The target was an LptE family protein from Ignavibacteria, or possibly one domain of it. Its site was a helical surface rich in acidic side chains, bordered by strands and loops, and the binder was a helical minibinder of 79 residues.

Target sequence: MNCKKITIIYCLFVLTAIHNFTGCFYSFTGASVPSHLKTVAIPVFDDKSGYGDATLRESFTRKLTQKFIDDNTLMVAPKADADAILECTIVSVSPEVPQSVTSSENGTETVSVRRITVTVRAVFKDLVKKKTISEKRYSDYGDFDADTDVVIGRKQAVESAIDKISDDILLGTVSNW

Starting binder: VRELEEIFERLLEEHREGAPKKRVRLRMYLFYKRHLRKARKEFEEGMKRNPSERVVRAYERKRRELRRAYERAIRELNA

The predicted pose of the binder on its target:
Amino acid sequence: MNCKKITIIYCLFVLTAIHNFTGCFYSFTGASVPSHLKTVAIPVFDDKSGYGDATLRESFTRKLTQKFIDDNTLMVAPKADADAILECTIVSVSPEVPQSVTSSENGTETVSVRRITVTVRAVFKDLVKKKTISEKRYSDYGDFDADTDVVIGRKQAVESAIDKISDDILLGTVSNW
Amino acid sequence: VRELEEIFERLLEEHREGAPKKRVRLRMYLFYKRHLRKARKEFEEGMKRNPSERVVRAYERKRRELRRAYERAIRELNA
């Protein structure tokens, strides 16, 4: 038996395993963004939710874009000039779900809070090296008071979910923690 | 709470290495908010399984610990 060959094979396997287990290979500046990427394009969200609010995709896009501008790790740029692209799809906007009910003295129950859950898929691609860096799903919710006008309440709940999801997309793209 | 503290230490190190204070402060806030949301979801799941005052108190304790960690990190950033 050749102990040198076994040791070399074991070291090679351990080295390979270390590479596979260290989730920070992509964090060259203490963030998840490769150092050659300076700019990102954020196209208008694709809306596959069937929710029926024509303004949803643009509102989501503006919110996410502003969060990237505020963070300033990647400069937002048109696709033609961008090192990377962040393609987002609104996968679903759930029906309102009762979260709490209020009972009266006569035993009548009424819904007091309703919840809407939004799910988005975000694909972050390196346009220089022509590969996908990450693909993640993000889901969060917004609540609204059931005695609020339903149209206003739904809009506020969806916007609250959008804000939370946009935070998570930013962190998941520019920070690997 | 320990996970959030590790993130804050990494962010402080990034600041010492040249990262803008504004970016670091923003990320500290965003990670803090994310951990608060995670704690809220754990609380909601816990109340579904076993509605109890113990679950409420654990949630309140978790929120206080997260807030203290965040406030400490902000003080260190501004020092």
């Amino acid at each position: 038996m050749n102990c040198k060959k076994i040791t070399i094979i074991y070291c090679l396997f351990v080295l390979t395993a270390i590479h596979n287990f260290t989730g920070c290979f992509y964090s060259f500046t203490g963030a998840s963004v490769p150092s050659h990427l300076k700019t990102v394009a954020i196209p208008v969200f694709d809306d596959k939710s069937g929710y029926g609010d024509a303004t949803l995709r643009e509102s989501f896009t503006r919110k996410l874009t502003q969060k990237f501008i505020d963070d300033n790790t990647l400069m937002v740029a048109p696709k033609a000039d961008a090192d990377a692209i962040l393609e987002c799809t609104i996968v679903s906007v759930s029906p309102e779900v009762p979260q709490s009910v209020t009972s009266s003295e006569n035993g009548t129950e009424t819904v007091s809070v309703r919840r809407i859950t939004v799910t988005v898929r975000a694909v972050f691609k390196d346009l220089v090296k022509k590969k996908t860096i990450s693909e993640k799903r993000y889901s969060d919710y917004g609540d609204f008071d059931a005695d609020t006008d339903v149209v206003i309440g739904r809009k506020q709940a969806v916007e609250s979910a959008i804000d939370k999801i946009s935070d998570d997309i930013l962190l998941g793209t520019v920070s690997n923690w | 709470v320990r996970e959030l503290e590790e993130i804050f230490e990494r962010l402080l190190e990034e600041h010492r290495e040249g990262a803008p204070k504004k970016r670091v402060r923003l990320r500290m806030y965003l990670f803090y908010k994310r951990h608060l949301r995670k704690a809220r979801k754990e609380f909601e799941e816990g109340m579904k399984r076993n509605p109890s005052e113990r679950v409420v108190r654990a949630y309140e304790r978790k929120r206080r610990e997260l807030r203290r960690a965040y406030e400490r990190a902000i003080r260190e950033l501004n020092a």

In the starting model, binder helix 2 ran from the target's Asp70 and Asp71, across Asp167 and Leu171, to Asp140 and Arg115 on the strands. Helix 1 rested against the target's Trp177. Every structure and binding outcome here was predicted, and none was measured. Each variant was built on the running best, initially the starting binder.

## Variant 1

The Arg23→Gln/Arg27→Leu variant was predicted to engage the target far less strongly than the starting binder. Binder Arg23 had hydrogen-bonded to the target's Thr73 and the backbone of Asp71 and Asn72, while Arg27 had formed a salt bridge with Asp71, hydrogen-bonded to Thr73 and leaned on Val174. The variant could not be placed reliably, perhaps because this acidic corner had lost both arginines at once.

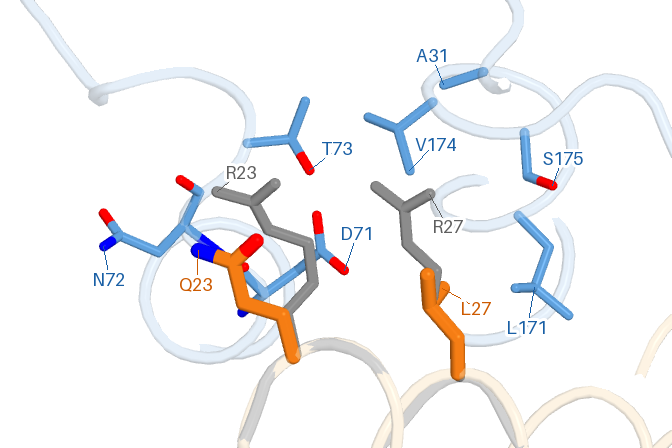
Arg23→Gln/Arg27→Leu overlaid on the earlier pose near target Asp71, Asn72 and Thr73, with old side chains gray, new ones orange and target residues blue. Each close-up shows one of several predicted models, with close polar atoms joined by dashes; a bond that most other predictions lack is treated as absent in the text.

## Variant 2

Ile7→Leu/Glu14→Gln/Lys33→Asn came out as a weaker predicted binder than the running best. Asn33 did not replace the salt bridge from Lys33 to target Asp167. Leu7 only grazed target Trp177, where Ile7 had packed, and the binder's Arg10 and Arg34 also lost their hold on that residue. Position 14 brushed target Gly30 either way, so the other mutations seemed likelier causes.

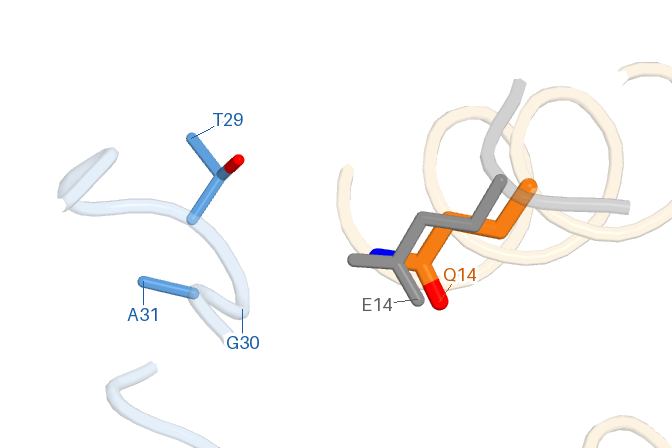
Glu14→Gln beside target Thr29, Gly30 and Ala31.

## Variant 3

Arg27→Ser/Leu30→Ala/Glu44→Lys likely disfavored complex formation, and heavily. No dependable pose emerged. Serine was probably too short for Arg27's contacts, and alanine offered little to cover target Asp167 and Leu171 as Leu30 had. Glu44 had paired with target Arg115 and hydrogen-bonded to Tyr141, so lysine there risked repulsion. Any of these could have contributed.

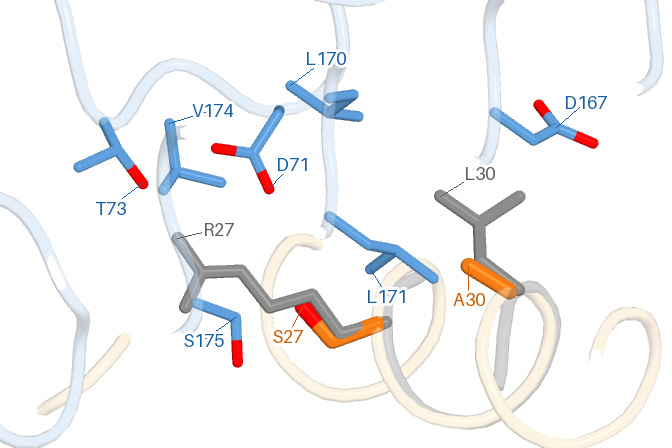
Arg27→Ser and Leu30→Ala overlaid on the earlier pose, with target Asp71, Thr73, Asp167 and Leu171.

## Variant 4

With Ile7→Leu/Arg10→Gln/Lys33→Tyr made, the binder was expected to bind much worse. Both Ile7 and Arg10 had packed against target Trp177, and tyrosine could not supply the charge that Lys33 had offered Asp167. The modelled placement was too uncertain to show which loss mattered, and the starting binder remained the running best.

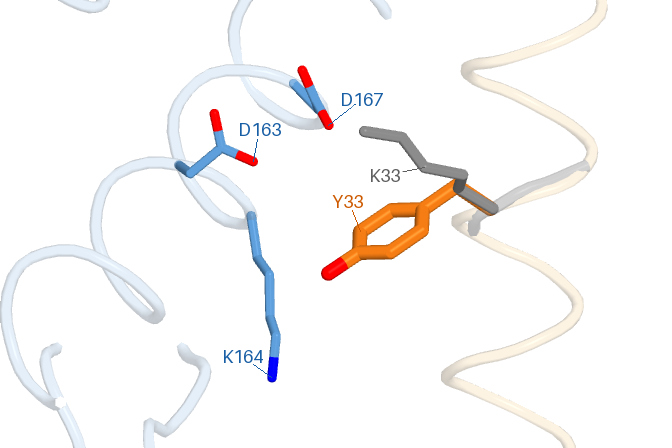
Lys33→Tyr overlaid on the earlier pose, near target Asp163, Lys164 and Asp167.

## Variant 5

The Leu26→Tyr variant was predicted to bind more tightly, and it became the running best. Tyr26 packed against target Asp70 and Asp71, just as leucine had. A broad ring with a polar hydroxyl may have suited that exposed, acidic surface better than a purely greasy side chain, though the contacts alone did not explain the gain. It came despite binder Glu44 now sitting near the like charge of target Asp143.

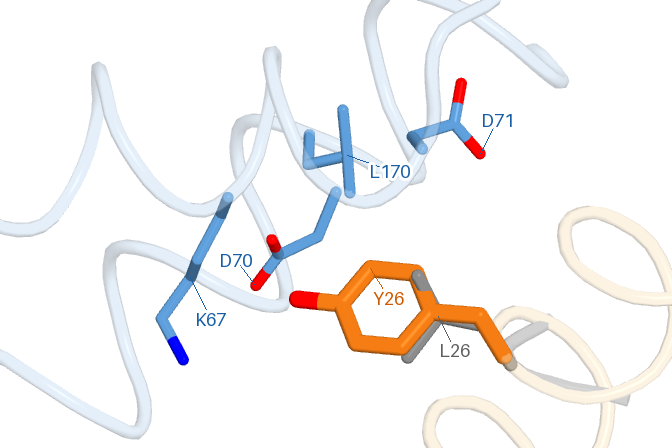
Leu26→Tyr among target Lys67, Asp70, Asp71 and Leu170.

## Variant 6

Glu14→Gln/Arg34→Gln engaged the target more strongly in the prediction, and both mutations were carried forward. Arg34 had lain against target Leu171 and hydrogen-bonded to the backbone of Trp177, whereas the shorter Gln34 hydrogen-bonded to Asp168. Gln14 lost the faint touch that glutamate had made with Gly30. The new hydrogen bond was a plausible reason, as was removing a negative charge from a binder facing an acidic site, but neither mutation was tried alone.

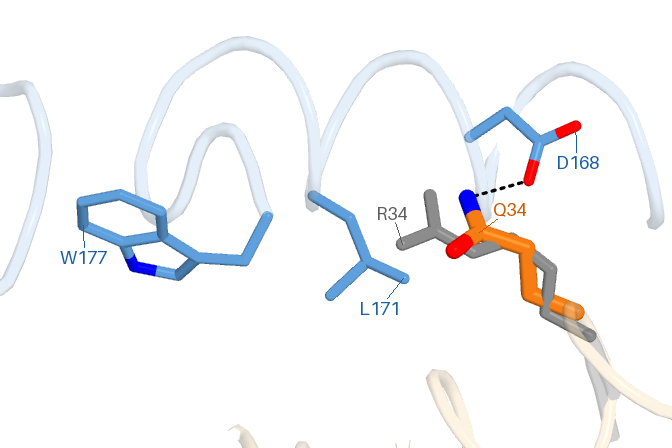
Arg34→Gln with target Asp168, Leu171 and Trp177.

## Variant 7

For Arg23→Glu/Lys41→Arg, the computed result was far looser binding than the running best. Glu23 contacted target Asn72 but gave up arginine's packing and backbone hydrogen bond at Asp71, and it brought a negative charge to an already acidic corner. Arg41 kept the salt bridge to target Asp140 while losing the packing on Tyr141. The charge reversal looked like the larger problem, although that was not isolated.

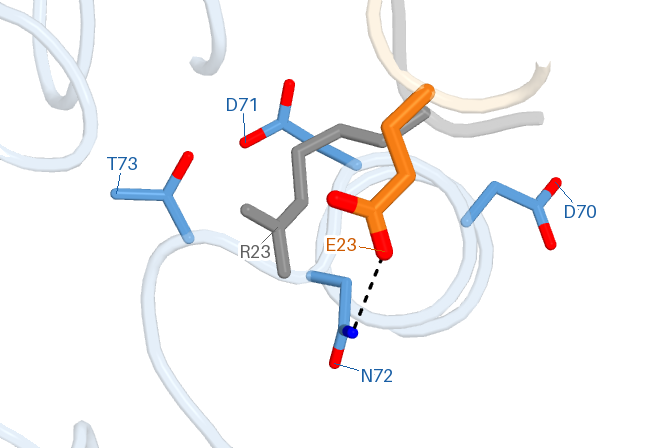
Arg23→Glu near target Asp70, Asp71, Asn72 and Thr73.

## Variant 8

Phe8→Tyr/Arg27→Leu/Lys41→Arg was predicted to disfavor complex formation strongly. Position 8 stayed out of the interface, and Arg41 preserved lysine's contacts with target Asp140 and Tyr141. Leu27, however, merely skimmed Asp71, Leu171 and Val174, without arginine's salt bridge or hydrogen bond. Binder Arg23 also let go of Asp71 and Asn72, suggesting that Arg27 had steadied this whole end. New packing of Gln34 on target Leu171 did not compensate.

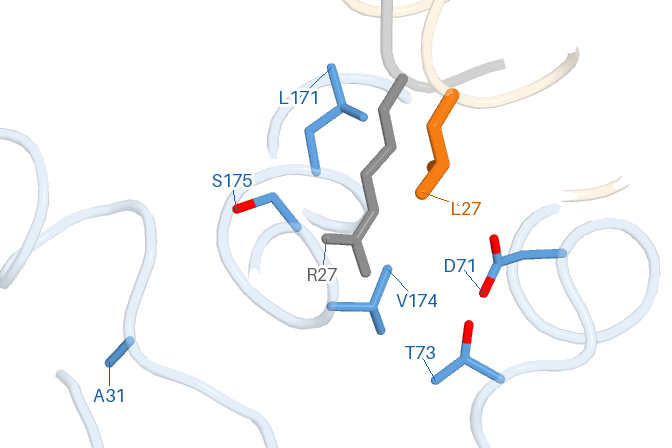
Arg27→Leu with target Asp71, Thr73, Leu171 and Val174.

## Variant 9

Making Ile7→Met/Leu30→Val was expected to leave the binder much worse at binding. The changes looked conservative, yet the prediction settled on no reliable arrangement. Valine is shorter than leucine and less comfortable in a helix, so it may have failed to reach target Asp167 and Leu171. Methionine could also have disturbed the packing that Ile7 had made on Trp177.

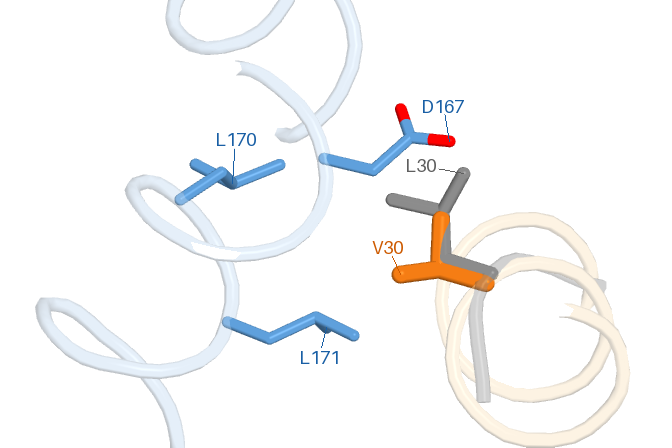
Leu30→Val overlaid on the earlier pose, facing target Asp167, Leu170 and Leu171.

## Variant 10

The Glu17→Asp/Tyr26→Asp variant was expected to bind less tightly than the running best. Asp26 made no lasting contact where tyrosine had covered target Asp70 and Asp71, consistent with lost bulk and repulsion between carboxylates. The binder shifted, and its Arg23 and Phe31 stopped packing on Asp71 and Trp177, respectively. Asp17 gained only glancing contact with the target's Phe28 to Gly30 loop.

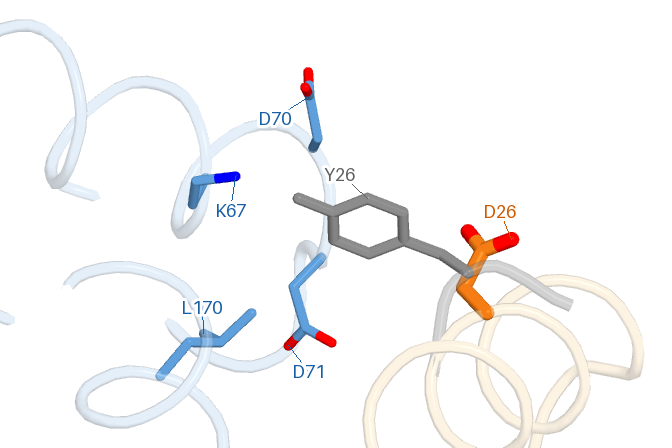
Tyr26→Asp near target Lys67, Asp70, Asp71 and Leu170.

## Variant 11

Lys33→His/Arg37→Asp engaged the target far less strongly in the model. Lys33 had paired with target Asp167, and Arg37 had bridged Asp140 and Asp168 while resting on Lys164. A mostly neutral histidine and a negative aspartate probably turned attraction into repulsion across this acidic stretch, though there was no trustworthy pose to inspect.

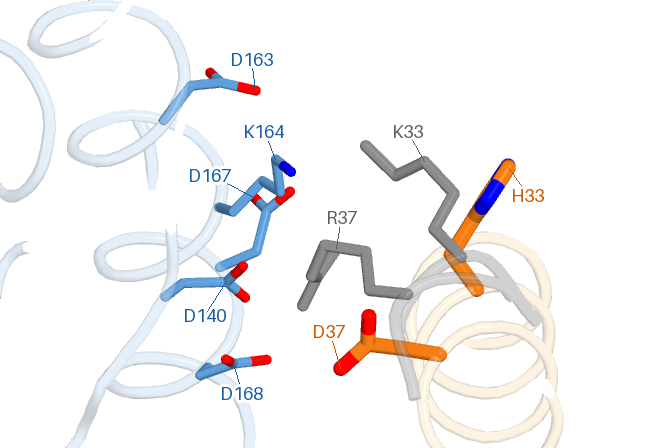
Lys33→His and Arg37→Asp with target Asp140, Lys164, Asp167 and Asp168.

## Variant 12

Arg23→Thr/Tyr29→Arg/Lys62→Thr was predicted to bind more tightly, and all three mutations entered the running best. Thr23 retained the packing and backbone hydrogen bond at target Asp71, dropping the bond to Asn72. A compact side chain may have made those contacts at less cost in flexibility. Positions 29 and 62 had no persistent target contact before or after, but indirect effects on charge or folding could not be excluded.

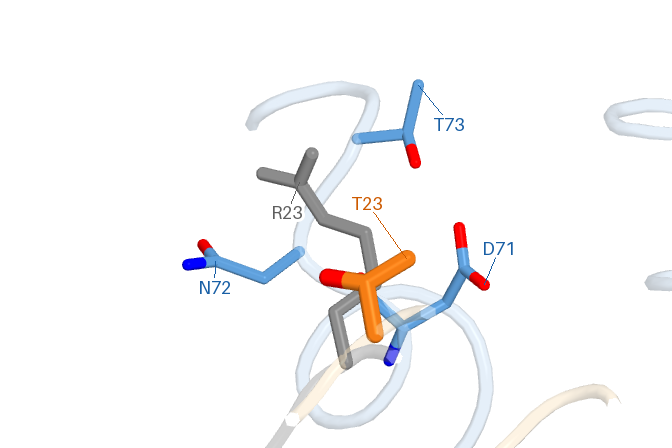
Arg23→Thr beside target Asp71, Asn72 and Thr73.

## Variant 13

Arg37→Asn likely left complex formation about unchanged, so the running best kept arginine. Asn37 lost the salt bridges to target Asp140 and Asp168 and only brushed Lys164. Binder Arg40 also came near the like charges of target Arg115 and Lys164, and binder Glu17 lost its packing on Phe28. The contacts did not explain this tolerance. It suggested that variant 11 had suffered from the added negative charge or the loss of Lys33, more than from losing Arg37's bridges.

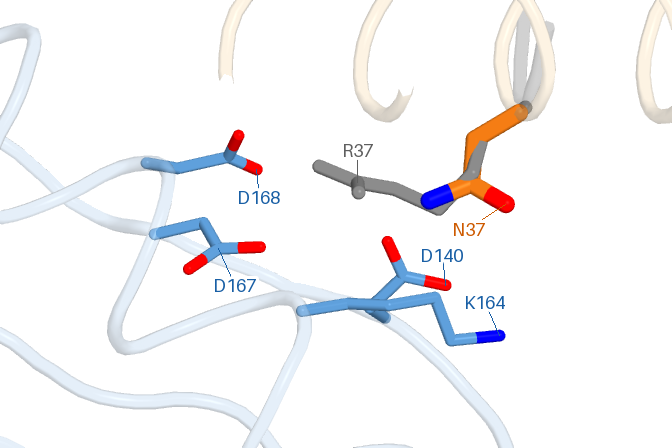
Arg37→Asn among target Asp140, Lys164, Asp167 and Asp168.

## Variant 14

With Thr23→Arg/Tyr26→Leu restoring two starting residues, the binder was expected to bind worse. Arg23 regained the backbone hydrogen bond to target Asn72 but lacked threonine's packing on Asp71. Leu26 still met Asp70 and Asp71 but missed Leu170, which Tyr26 reached in the running best. Binder Glu17 again left target Phe28. The result agreed with the earlier preference for tyrosine without separating the two reversions.

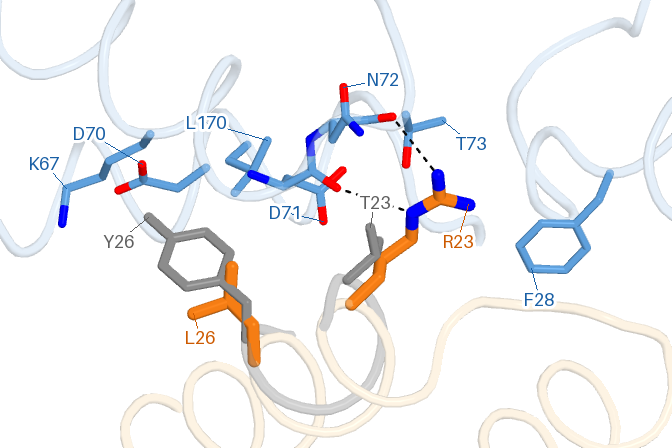
Thr23→Arg/Tyr26→Leu with target Asp70, Asp71, Asn72 and Leu170.

## Variant 15

The Gln14→Arg/Arg27→Leu variant was predicted to bind less tightly than the running best. Arg14 formed a hydrogen bond to the backbone of target Ala31, where glutamine had only grazed Gly30 and Trp177, and binder Gln34 picked up packing on Leu171. Those gains apparently could not cover for Leu27, which again sat loosely and lost arginine's bonds to Asp71 and Thr73.

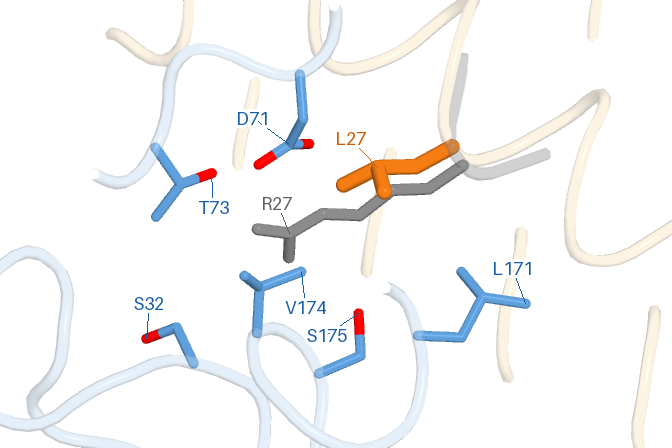
Arg27→Leu near target Asp71, Thr73, Val174 and Ser175.

## Variant 16

Thr23→Gln engaged the target less strongly in the prediction and was not kept. Gln23 preserved threonine's contacts with target Asp71 and even added a hydrogen bond to Thr73, so the local contacts did not explain the decline. Binder Glu17 lost target Phe28, but that had also happened in variant 13 without a clear penalty. The longer, more flexible side chain may simply have fitted this corner less well.

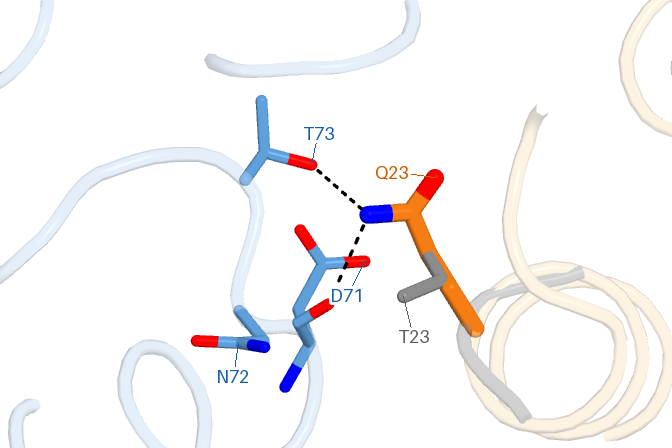
Thr23→Gln beside target Asp71, Asn72 and Thr73.

## The resulting binder

The overall best was variant 12, which carried Glu14→Gln/Arg23→Thr/Leu26→Tyr/Tyr29→Arg/Arg34→Gln/Lys62→Thr. It was predicted to bind far better than the starting binder, with a confidently modelled interface.

Final binder: VRELEEIFERLLEQHREGAPKKTVRYRMRLFYKQHLRKARKEFEEGMKRNPSERVVRAYERTRRELRRAYERAIRELNA

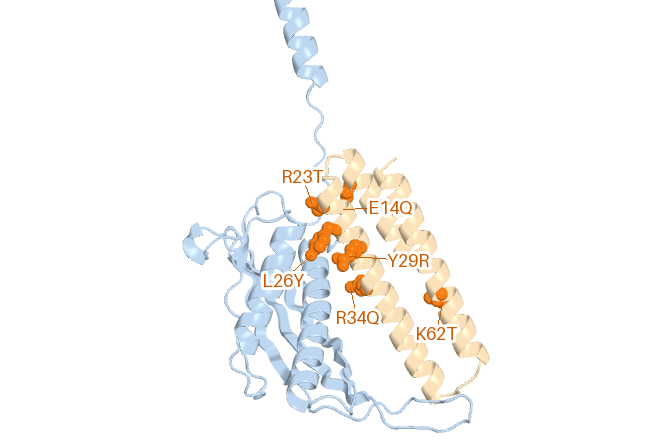
The whole final complex, with the target pale blue, the binder pale orange and side chains that differ from the start shown as orange spheres.

## What the target wanted

Binder helix 2 carried most of the interface. At the target's Asp70 and Asp71 corner, the predictions favored a small polar Thr23, an aromatic Tyr26 and a long, positive Arg27. Single mutations supported tyrosine over leucine at 26 and threonine over glutamine at 23. Every variant lacking Arg27 fared worse, although each carried other mutations too.

In the middle, the predictions favored a full-sized hydrophobic Leu30 against target Leu171 and a positive Lys33, which ended up pairing with Asp163 and Asp167. A neutral hydrogen-bonding Gln34 suited Asp168. These preferences all came from combined mutations. Binder Phe31, never varied, packed on Leu171, Ser175 and Trp177, while helix 1 added Arg10 on Trp177 and Glu17 on Phe28. At the strand end, binder Lys41 and Glu44 complemented target Asp140 and Arg115, and position 37 tolerated neutral asparagine.

The predictions argued against acidic side chains at binder positions 23, 26 and 37, against shrinking Leu30, and against removing the charge from Arg27 or Lys33. They gave no reason to chase polar contacts for their own sake, since an extra hydrogen bond at 23 came with weaker predicted binding and the salt bridges at 37 were lost at little cost.